The target is a UDP binding domain-containing protein from Sphingobacteriaceae.

Target sequence: MIRKDHKIKDSRTLIMGITFKENCPDIRNTRVVDIYQELVQFGLTVDIYDPWADSKEVKQGYGLDILNQVDDNVVYDAIVVAVAHNEFLDFNYQQVKRNNGVIFDTKACLDRTLVDGRL

Starting binder: SALELIAEILARFKEALKKRPDRGETGRTVYEVLVALAEARAERAMRSSGSAKEAEEELKKLAKMLERAFRLFERARRNQ

Here is the predicted structure of the unmutated complex.
Amino acid sequence: MIRKDHKIKDSRTLIMGITFKENCPDIRNTRVVDIYQELVQFGLTVDIYDPWADSKEVKQGYGLDILNQVDDNVVYDAIVVAVAHNEFLDFNYQQVKRNNGVIFDTKACLDRTLVDGRL
Amino acid sequence: SALELIAEILARFKEALKKRPDRGETGRTVYEVLVALAEARAERAMRSSGSAKEAEEELKKLAKMLERAFRLFERARRNQ
């Protein structure tokens, strides 16, 4: 059962992707780390999910923990699609997104009916 | 009120973002996530809280977070 009363600093954000480009494990020179670091500075709880990135390599290179699989029991207030991996095209966003949550598609890779904002 | 303060802070965020496209995609992504979280949280507090006092408390916490985030946003703009 999802708790309905929580603090704003307990809001959860999911960043999908940390590799340099889609469908590739290369994490060098990724700008996603900058996005993560700024959101955390604001007091947000941020998870990063990337099925292509090696979590040990990310930890060694950037000091970050990432998810190789999203927990279906966690819900997110915001989901940011930062890399257009094929796995993200058919991902079940509604399973992990809170009802009033938002999806931002920075790569314009998702169906517009799923997306609340694009850059 | 806390709701009026939130609206004022969000308006300042929107204005700052419009005037600084040099922040690039990274800064715009961060800003958009923050605004959307703020709007969703405010709607949830007003709709789902058990009392007006609980709603006001949640809105005050949101306003405080937004003020801090706005100050950090301004610093990040100068470093990019």
């Amino acid at each position: 059962m999802i708790r309905k009363d929580h603090k704003i600093k307990d809001s959860r954000t999911l960043i999908m992707g940390i590799t340099f480009k889609e469908n590739c494990p290369d994490i060098r020179n990724t700008r996603v780390v900058d996005i993560y670091q700024e959101l955390v500075q604001f007091g947000l709880t941020v998870d990063i999910y990337d099925p292509w990135a090696d979590s040990k390599e990310v930890k060694q290179g950037y000091g970050l923990d990432i998810l190789n699989q999203v927990d279906d029991n966690v819900v997110y207030d915001a989901i940011v699609v930062a890399v257009a991996h094929n796995e993200f095209l058919d991902f079940n966003y509604q399973q992990v997104k809170r009802n009033n949550g938002v999806i931002f598609d920075t790569k314009a890779c998702l169906d517009r009916t799923l997306v609340d904002g694009r850059l | 009120s806390a709701l009026e303060l939130i609206a004022e802070i969000l308006a300042r965020f929107k204005e700052a973002l419009k005037k600084r496209p040099d922040r690039g995609e990274t800064g715009r992504t961060v800003y958009e996530v923050l605004v959307a979280l703020a709007e969703a949280r405010a709607e949830r507090a007003m709709r789902s809280s058990g009392s007006a006092k609980e709603a006001e408390e949640e809105l005050k916490k949101l306003a405080k977070m937004l003020e801090r985030a706005f100050r950090l946003f301004e610093r990040a703009r100068r470093n990019q």

All structures and outcomes here are computed, and none is measured.

## Mutant 1: R23E/R68M

In the starting binder, loop residue R23 forms a salt bridge with target E38, and R68 on helix 3 hydrogen-bonds to the backbone of target Q41 and F42. Swap in R23E/R68M and predicted binding ends up much weaker. No reliable bound arrangement emerges, plausibly because E23 turns attraction to E38 into repulsion.

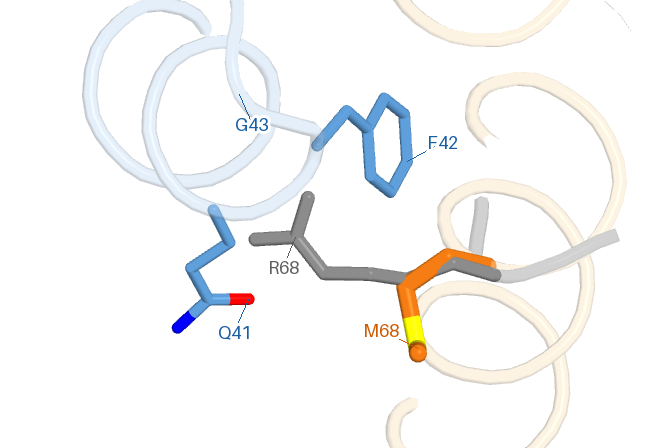
R68M overlaid on the earlier pose near target Q41 and F42, with the old side chain gray, the new one orange and target residues blue. Throughout, dashed lines are the polar contacts of just the one model drawn; the discussion ignores those that don't recur across predictions.

## Mutant 2: R41E/L62R

Binder R41 on helix 2 grazes target S11, while L62 on helix 3 has no lasting contact. The prediction for R41E/L62R against the target: strongly unfavorable. The binder cannot be placed reliably. The old contacts do not explain this, though a charge at 62 might disturb the binder's fold.

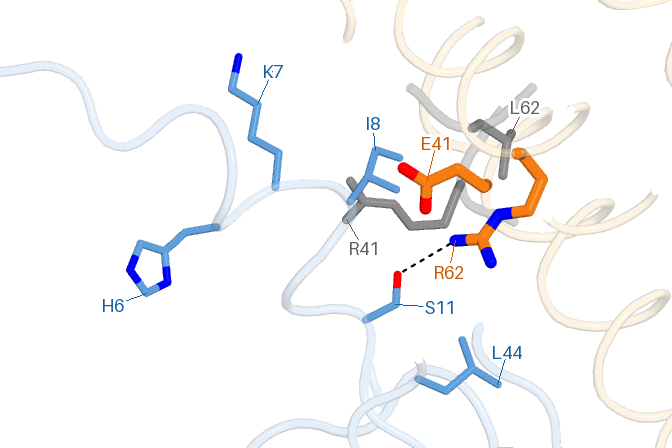
R41E/L62R, shown with target I8, S11 and L44.

## Mutant 3: E25Q/L34W/R44S

On binder helix 2, E25 pairs with target R31 and touches L119, L34 meets target F42, and R44 pairs with target D77 beside R98. The E25Q/L34W/R44S change seems to hurt predicted binding badly. The complex becomes uncertain, perhaps because two salt bridges are removed or because tryptophan crowds F42.

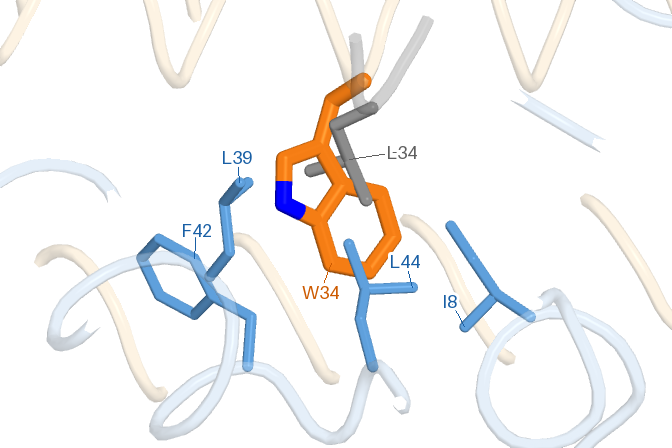
L34W near target L39, F42 and L44.

## Mutant 4: E25A/R44E

Binder E25 and R44 form salt bridges with target R31 and D77, respectively. Swap in E25A/R44E and the design ends up a weaker predicted binder. Its placement is unresolved. E44 may repel D77, and alanine cannot pair with R31.

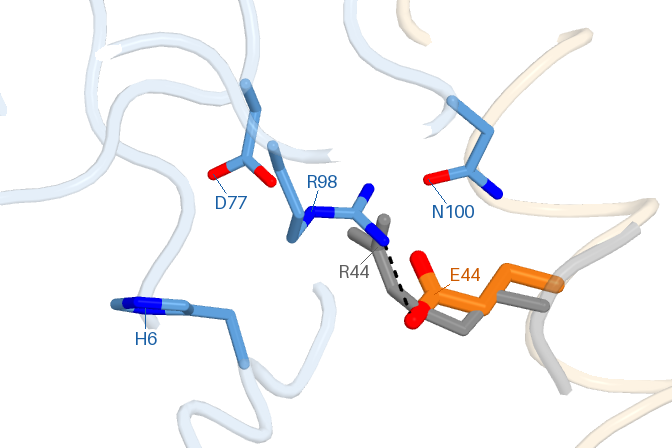
R44E near target D77, R98 and N100.

## Mutant 5: E25R/E43F/K61L

Binder E25 pairs with target R31, E43 on helix 2 brushes target N100, and K61 on helix 3 has no consistent partner. E25R/E43F/K61L against the target: unfavorable, as modelled.

R25 still touches target L119, now joined by binder R28, but lies near target K107. F43 rests on N100, and L61 grazes target I8. Trading a salt bridge for neighboring positive charges may outweigh the added packing.

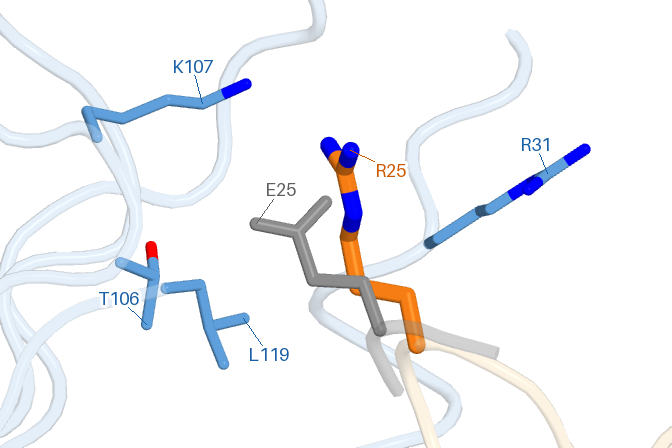
E25R near target R31, K107 and L119.

## Mutant 6: V30I/L37V

On binder helix 2, V30 sits against target I35, E38 and F42, and L37 against target L44 and D77. The V30I/L37V change seems to help predicted binding greatly, and this mutant becomes the running best.

I30 keeps E38 and F42 and reaches target L39 in place of I35, while V37 keeps L44. Binder A40 now meets D77, and binder T26 leaves target D34. More bulk at 30 and less at 37 may seat the helix better on this largely hydrophobic surface.

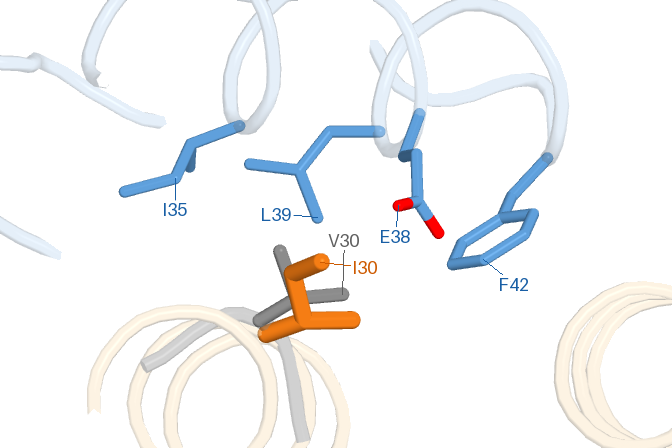
V30I among target I35, E38, L39 and F42.

## Mutant 7: L34Y/E43A/A69K

Binder L34 and, on helix 3, A69 both touch target F42, while E43 now hydrogen-bonds to target N100. Swap in L34Y/E43A/A69K and modelled binding ends up far weaker. No dependable complex emerges. Larger, more polar residues may fit poorly around the F42 ring, and A43 cannot make the side-chain hydrogen bond.

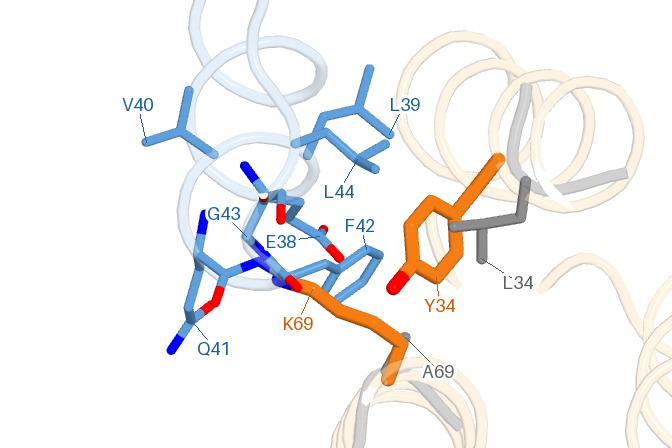
L34Y/A69K overlaid on the earlier pose near target E38, F42 and L44.

## Mutant 8: R28Q/V33A

On binder helix 2, R28 has no persistent contact, while V33 lies against target T13 and L39. The computed effect of R28Q/V33A on target binding: strongly unfavorable. The binder's position becomes uncertain, possibly because alanine leaves a hollow in the middle of the interface.

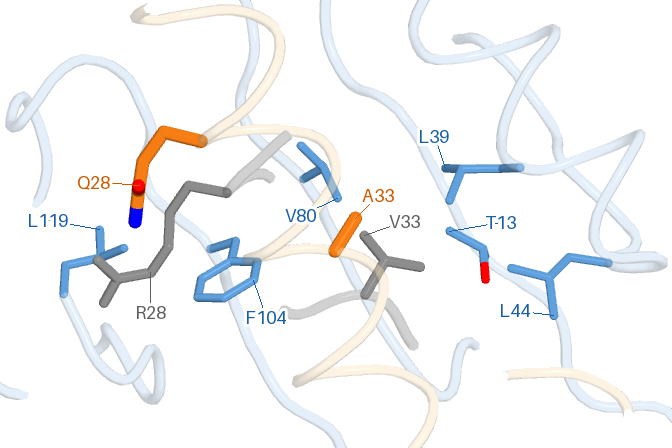
R28Q/V33A, shown with target T13, L39, F104 and L119.

## Mutant 9: E25D/T29V

In the running best, binder E25 touches target L119 without its earlier salt bridge, and T29 on helix 2 meets target I35, V80 and F104. The E25D/T29V change seems to help predicted binding, and both mutations carry forward.

Both positions keep their partners, and binder R44 gains a hydrogen bond to target S11. Valine resembles threonine in shape but has a methyl in place of the hydroxyl, which probably suits these nonpolar neighbors. D25 may also contribute.

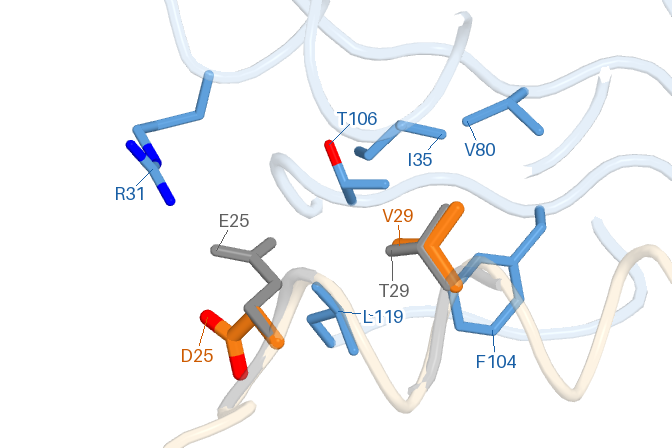
E25D/T29V near target I35, V80, F104 and L119.

## Mutant 10: R23Q/A69L

Binder R23 pairs with target E38, and A69 rests against target F42. Swap in R23Q/A69L and the binder ends up much weaker in prediction. It finds no convincing placement. Neutral glutamine cannot keep the salt bridge, and leucine may be too large beside F42.

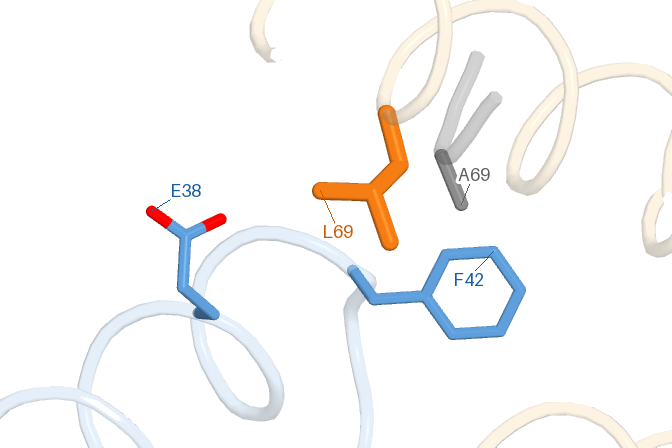
A69L near target E38 and F42.

## Mutant 11: V33F/A69I

Binder V33 contacts target L39, and A69 contacts target F42. V33F/A69I against the target: predicted to be strongly unfavorable. The bound arrangement is unresolved. Both positions stay hydrophobic but grow, so crowding is a plausible cause.

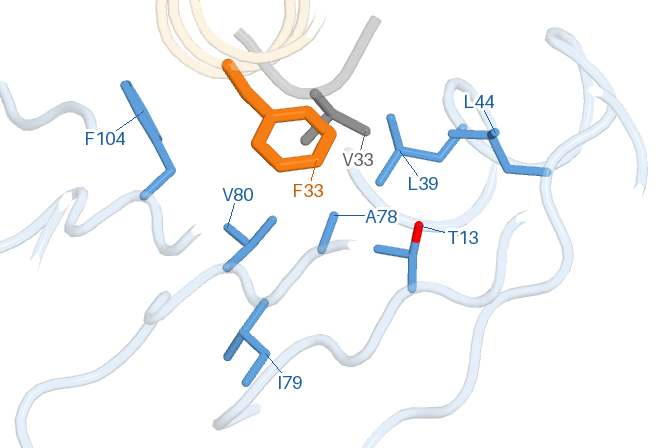
V33F among target T13, L39, V80 and F104.

## Mutant 12: R41E/M65F/R68K

Binder R41 now touches and hydrogen-bonds to target I8 and S11. On helix 3, M65 only skims target F42 and L44, and R68 bonds to the backbone of target Q41. The R41E/M65F/R68K change seems to help computed binding, giving a new running best.

F65 nestles against I8, F42 and L44. E41 still touches I8 and hydrogen-bonds to the S11 backbone, though it lies near negatively charged target D77. K68 has no stable partner, and binder R44 loses its bond to S11. Fuller aromatic packing may offset these costs, but no mutation is tested alone. The result also casts suspicion on L62R in mutant 2.

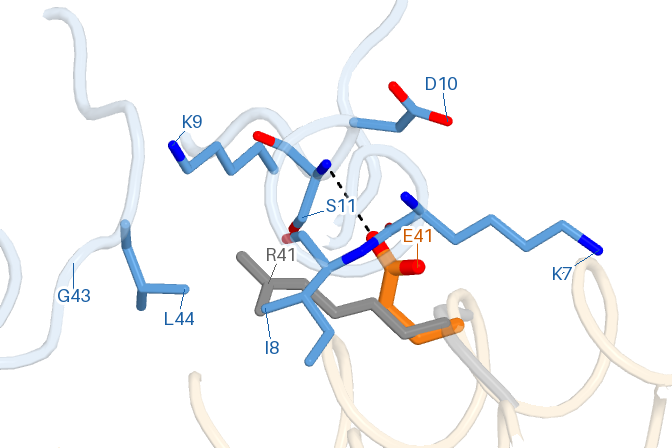
R41E near target K7, I8 and S11.

## Mutant 13: E41R/A69V

Binder E41 contacts target I8 and the S11 backbone, and A69 touches target F42. Swap in E41R/A69V and expected binding ends up weaker.

R41 touches only S11, and V69 keeps F42. Binder F65 loses F42 and L72 loses target Q41, although binder E43 gains packing against target N100. Valine may displace its helix 3 neighbors, and the lost backbone bond may add to the cost.

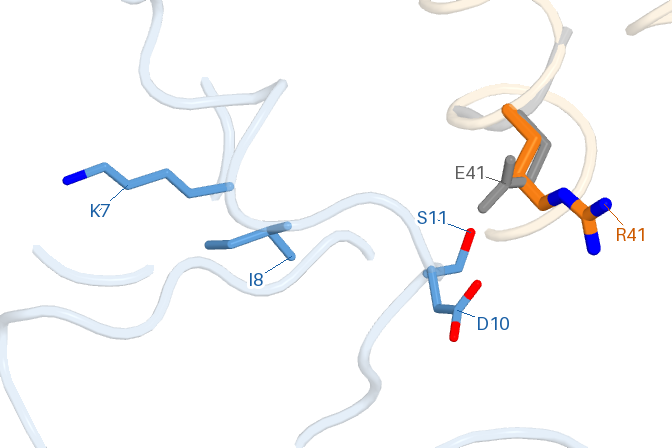
E41R near target K7, I8, D10 and S11.

## Mutant 14: V29T/A45L

Binder V29 sits against target I35, V80 and F104, while A45, further along helix 2, has no regular contact. The modelled effect of V29T/A45L on target binding: strongly unfavorable.

The binder shifts, leaving T29 only brushing target V80 and T106, and L45 without a partner. Binder V33 and A36 gain F104 and L34 gains target L44, but R23 loses target E38, and D25 and R28 lose target L119. A hydroxyl may unsettle the hydrophobic patch, though earlier designs accommodate T29, so L45 could matter indirectly.

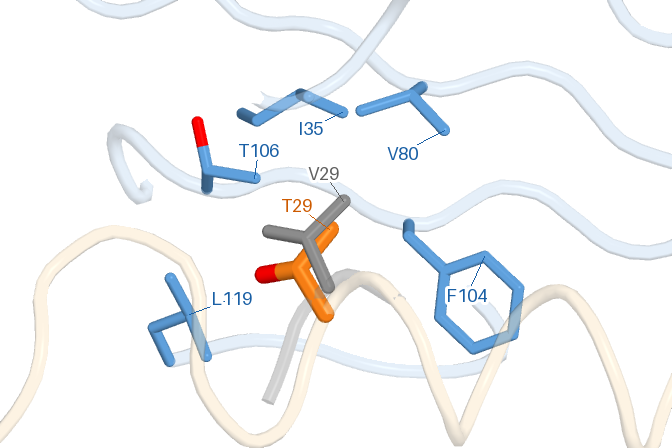
V29T near target I35, V80, F104 and T106.

## Mutant 15: A69V/L72R

On binder helix 3, A69 touches target F42, and L72 covers target Q41 and F42. The A69V/L72R change seems to hurt predicted binding severely. Both new residues reach F42, but position 72 loses Q41, while binder E41 is no longer close to target D77. Charged arginine probably covers this surface less well than leucine, and valine may add crowding.

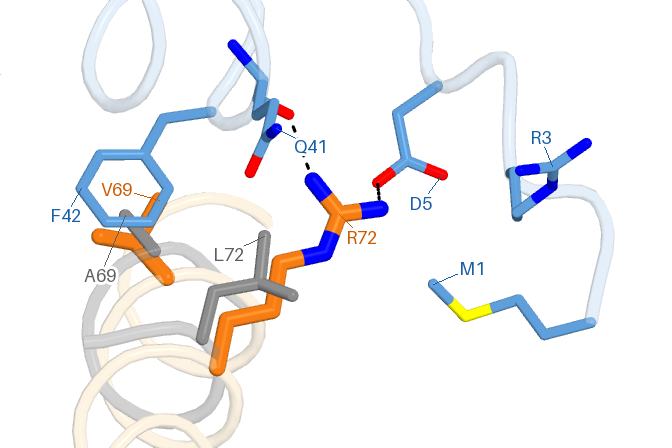
A69V/L72R, shown with target R3, Q41 and F42.

## Mutant 16: E41R/L72R

Binder E41 engages target I8 and S11, and L72 lies against target Q41 and F42. Swap in E41R/L72R and the design ends up a far weaker predicted binder.

R41 scarcely reaches S11, and R72 trades packing for a hydrogen bond to the Q41 backbone. Both mutants containing L72R suffer more than E41R/A69V, suggesting that hydrophobic contact at 72 matters.

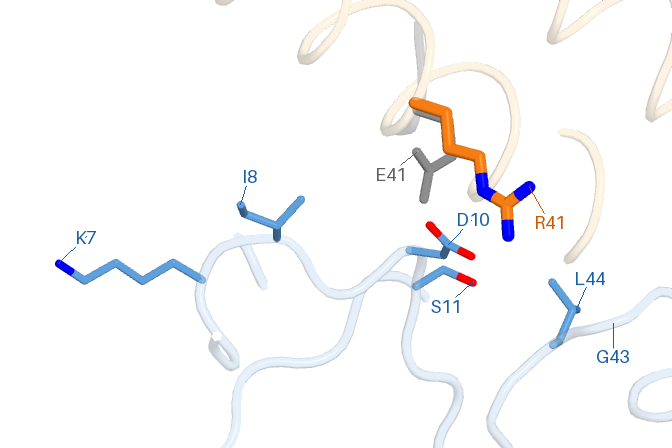
E41R, shown with target I8, S11 and L44.

## What the predictions favor

The best design overall is mutant 12, which carries E25D/T29V/V30I/L37V/R41E/M65F/R68K. It has a confidently modelled interface and is predicted to bind far better than the start.

Final binder: SALELIAEILARFKEALKKRPDRGDTGRVIYEVLVAVAEAEAERAMRSSGSAKEAEEELKKLAKFLEKAFRLFERARRNQ

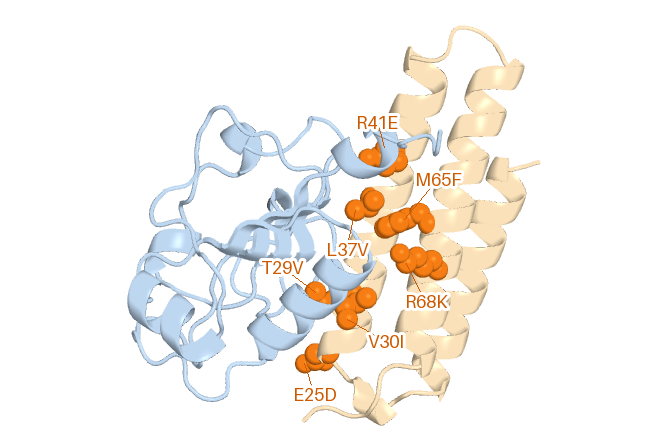
The final complex, with the target pale blue, the binder pale orange and side chains that differ from the start as orange spheres.

The predictions favor a closely fitted hydrophobic face on binder helix 2, built largely from beta-branched residues. V29 meets target I35, V80 and F104, I30 and V33 meet target L39, and V37 meets target L44. Binder I30, L34, aromatic F65, small A69 and L72 surround target F42.

Polar contacts flank this core. Binder R23 pairs with target E38, E41 bonds to the target S11 backbone, E43 engages target R98 and N100, and R44 pairs with target D77. The original salt bridge from binder position 25 and hydrogen bonds from 68 appear dispensable.

The predictions argue against enlarging binder A69, shrinking or enlarging V33, placing large aromatics at 34 or arginine at 62 or 72, and removing the positive charge at 23 or 44. Every mutant combines mutations, so each of these preferences is an inference.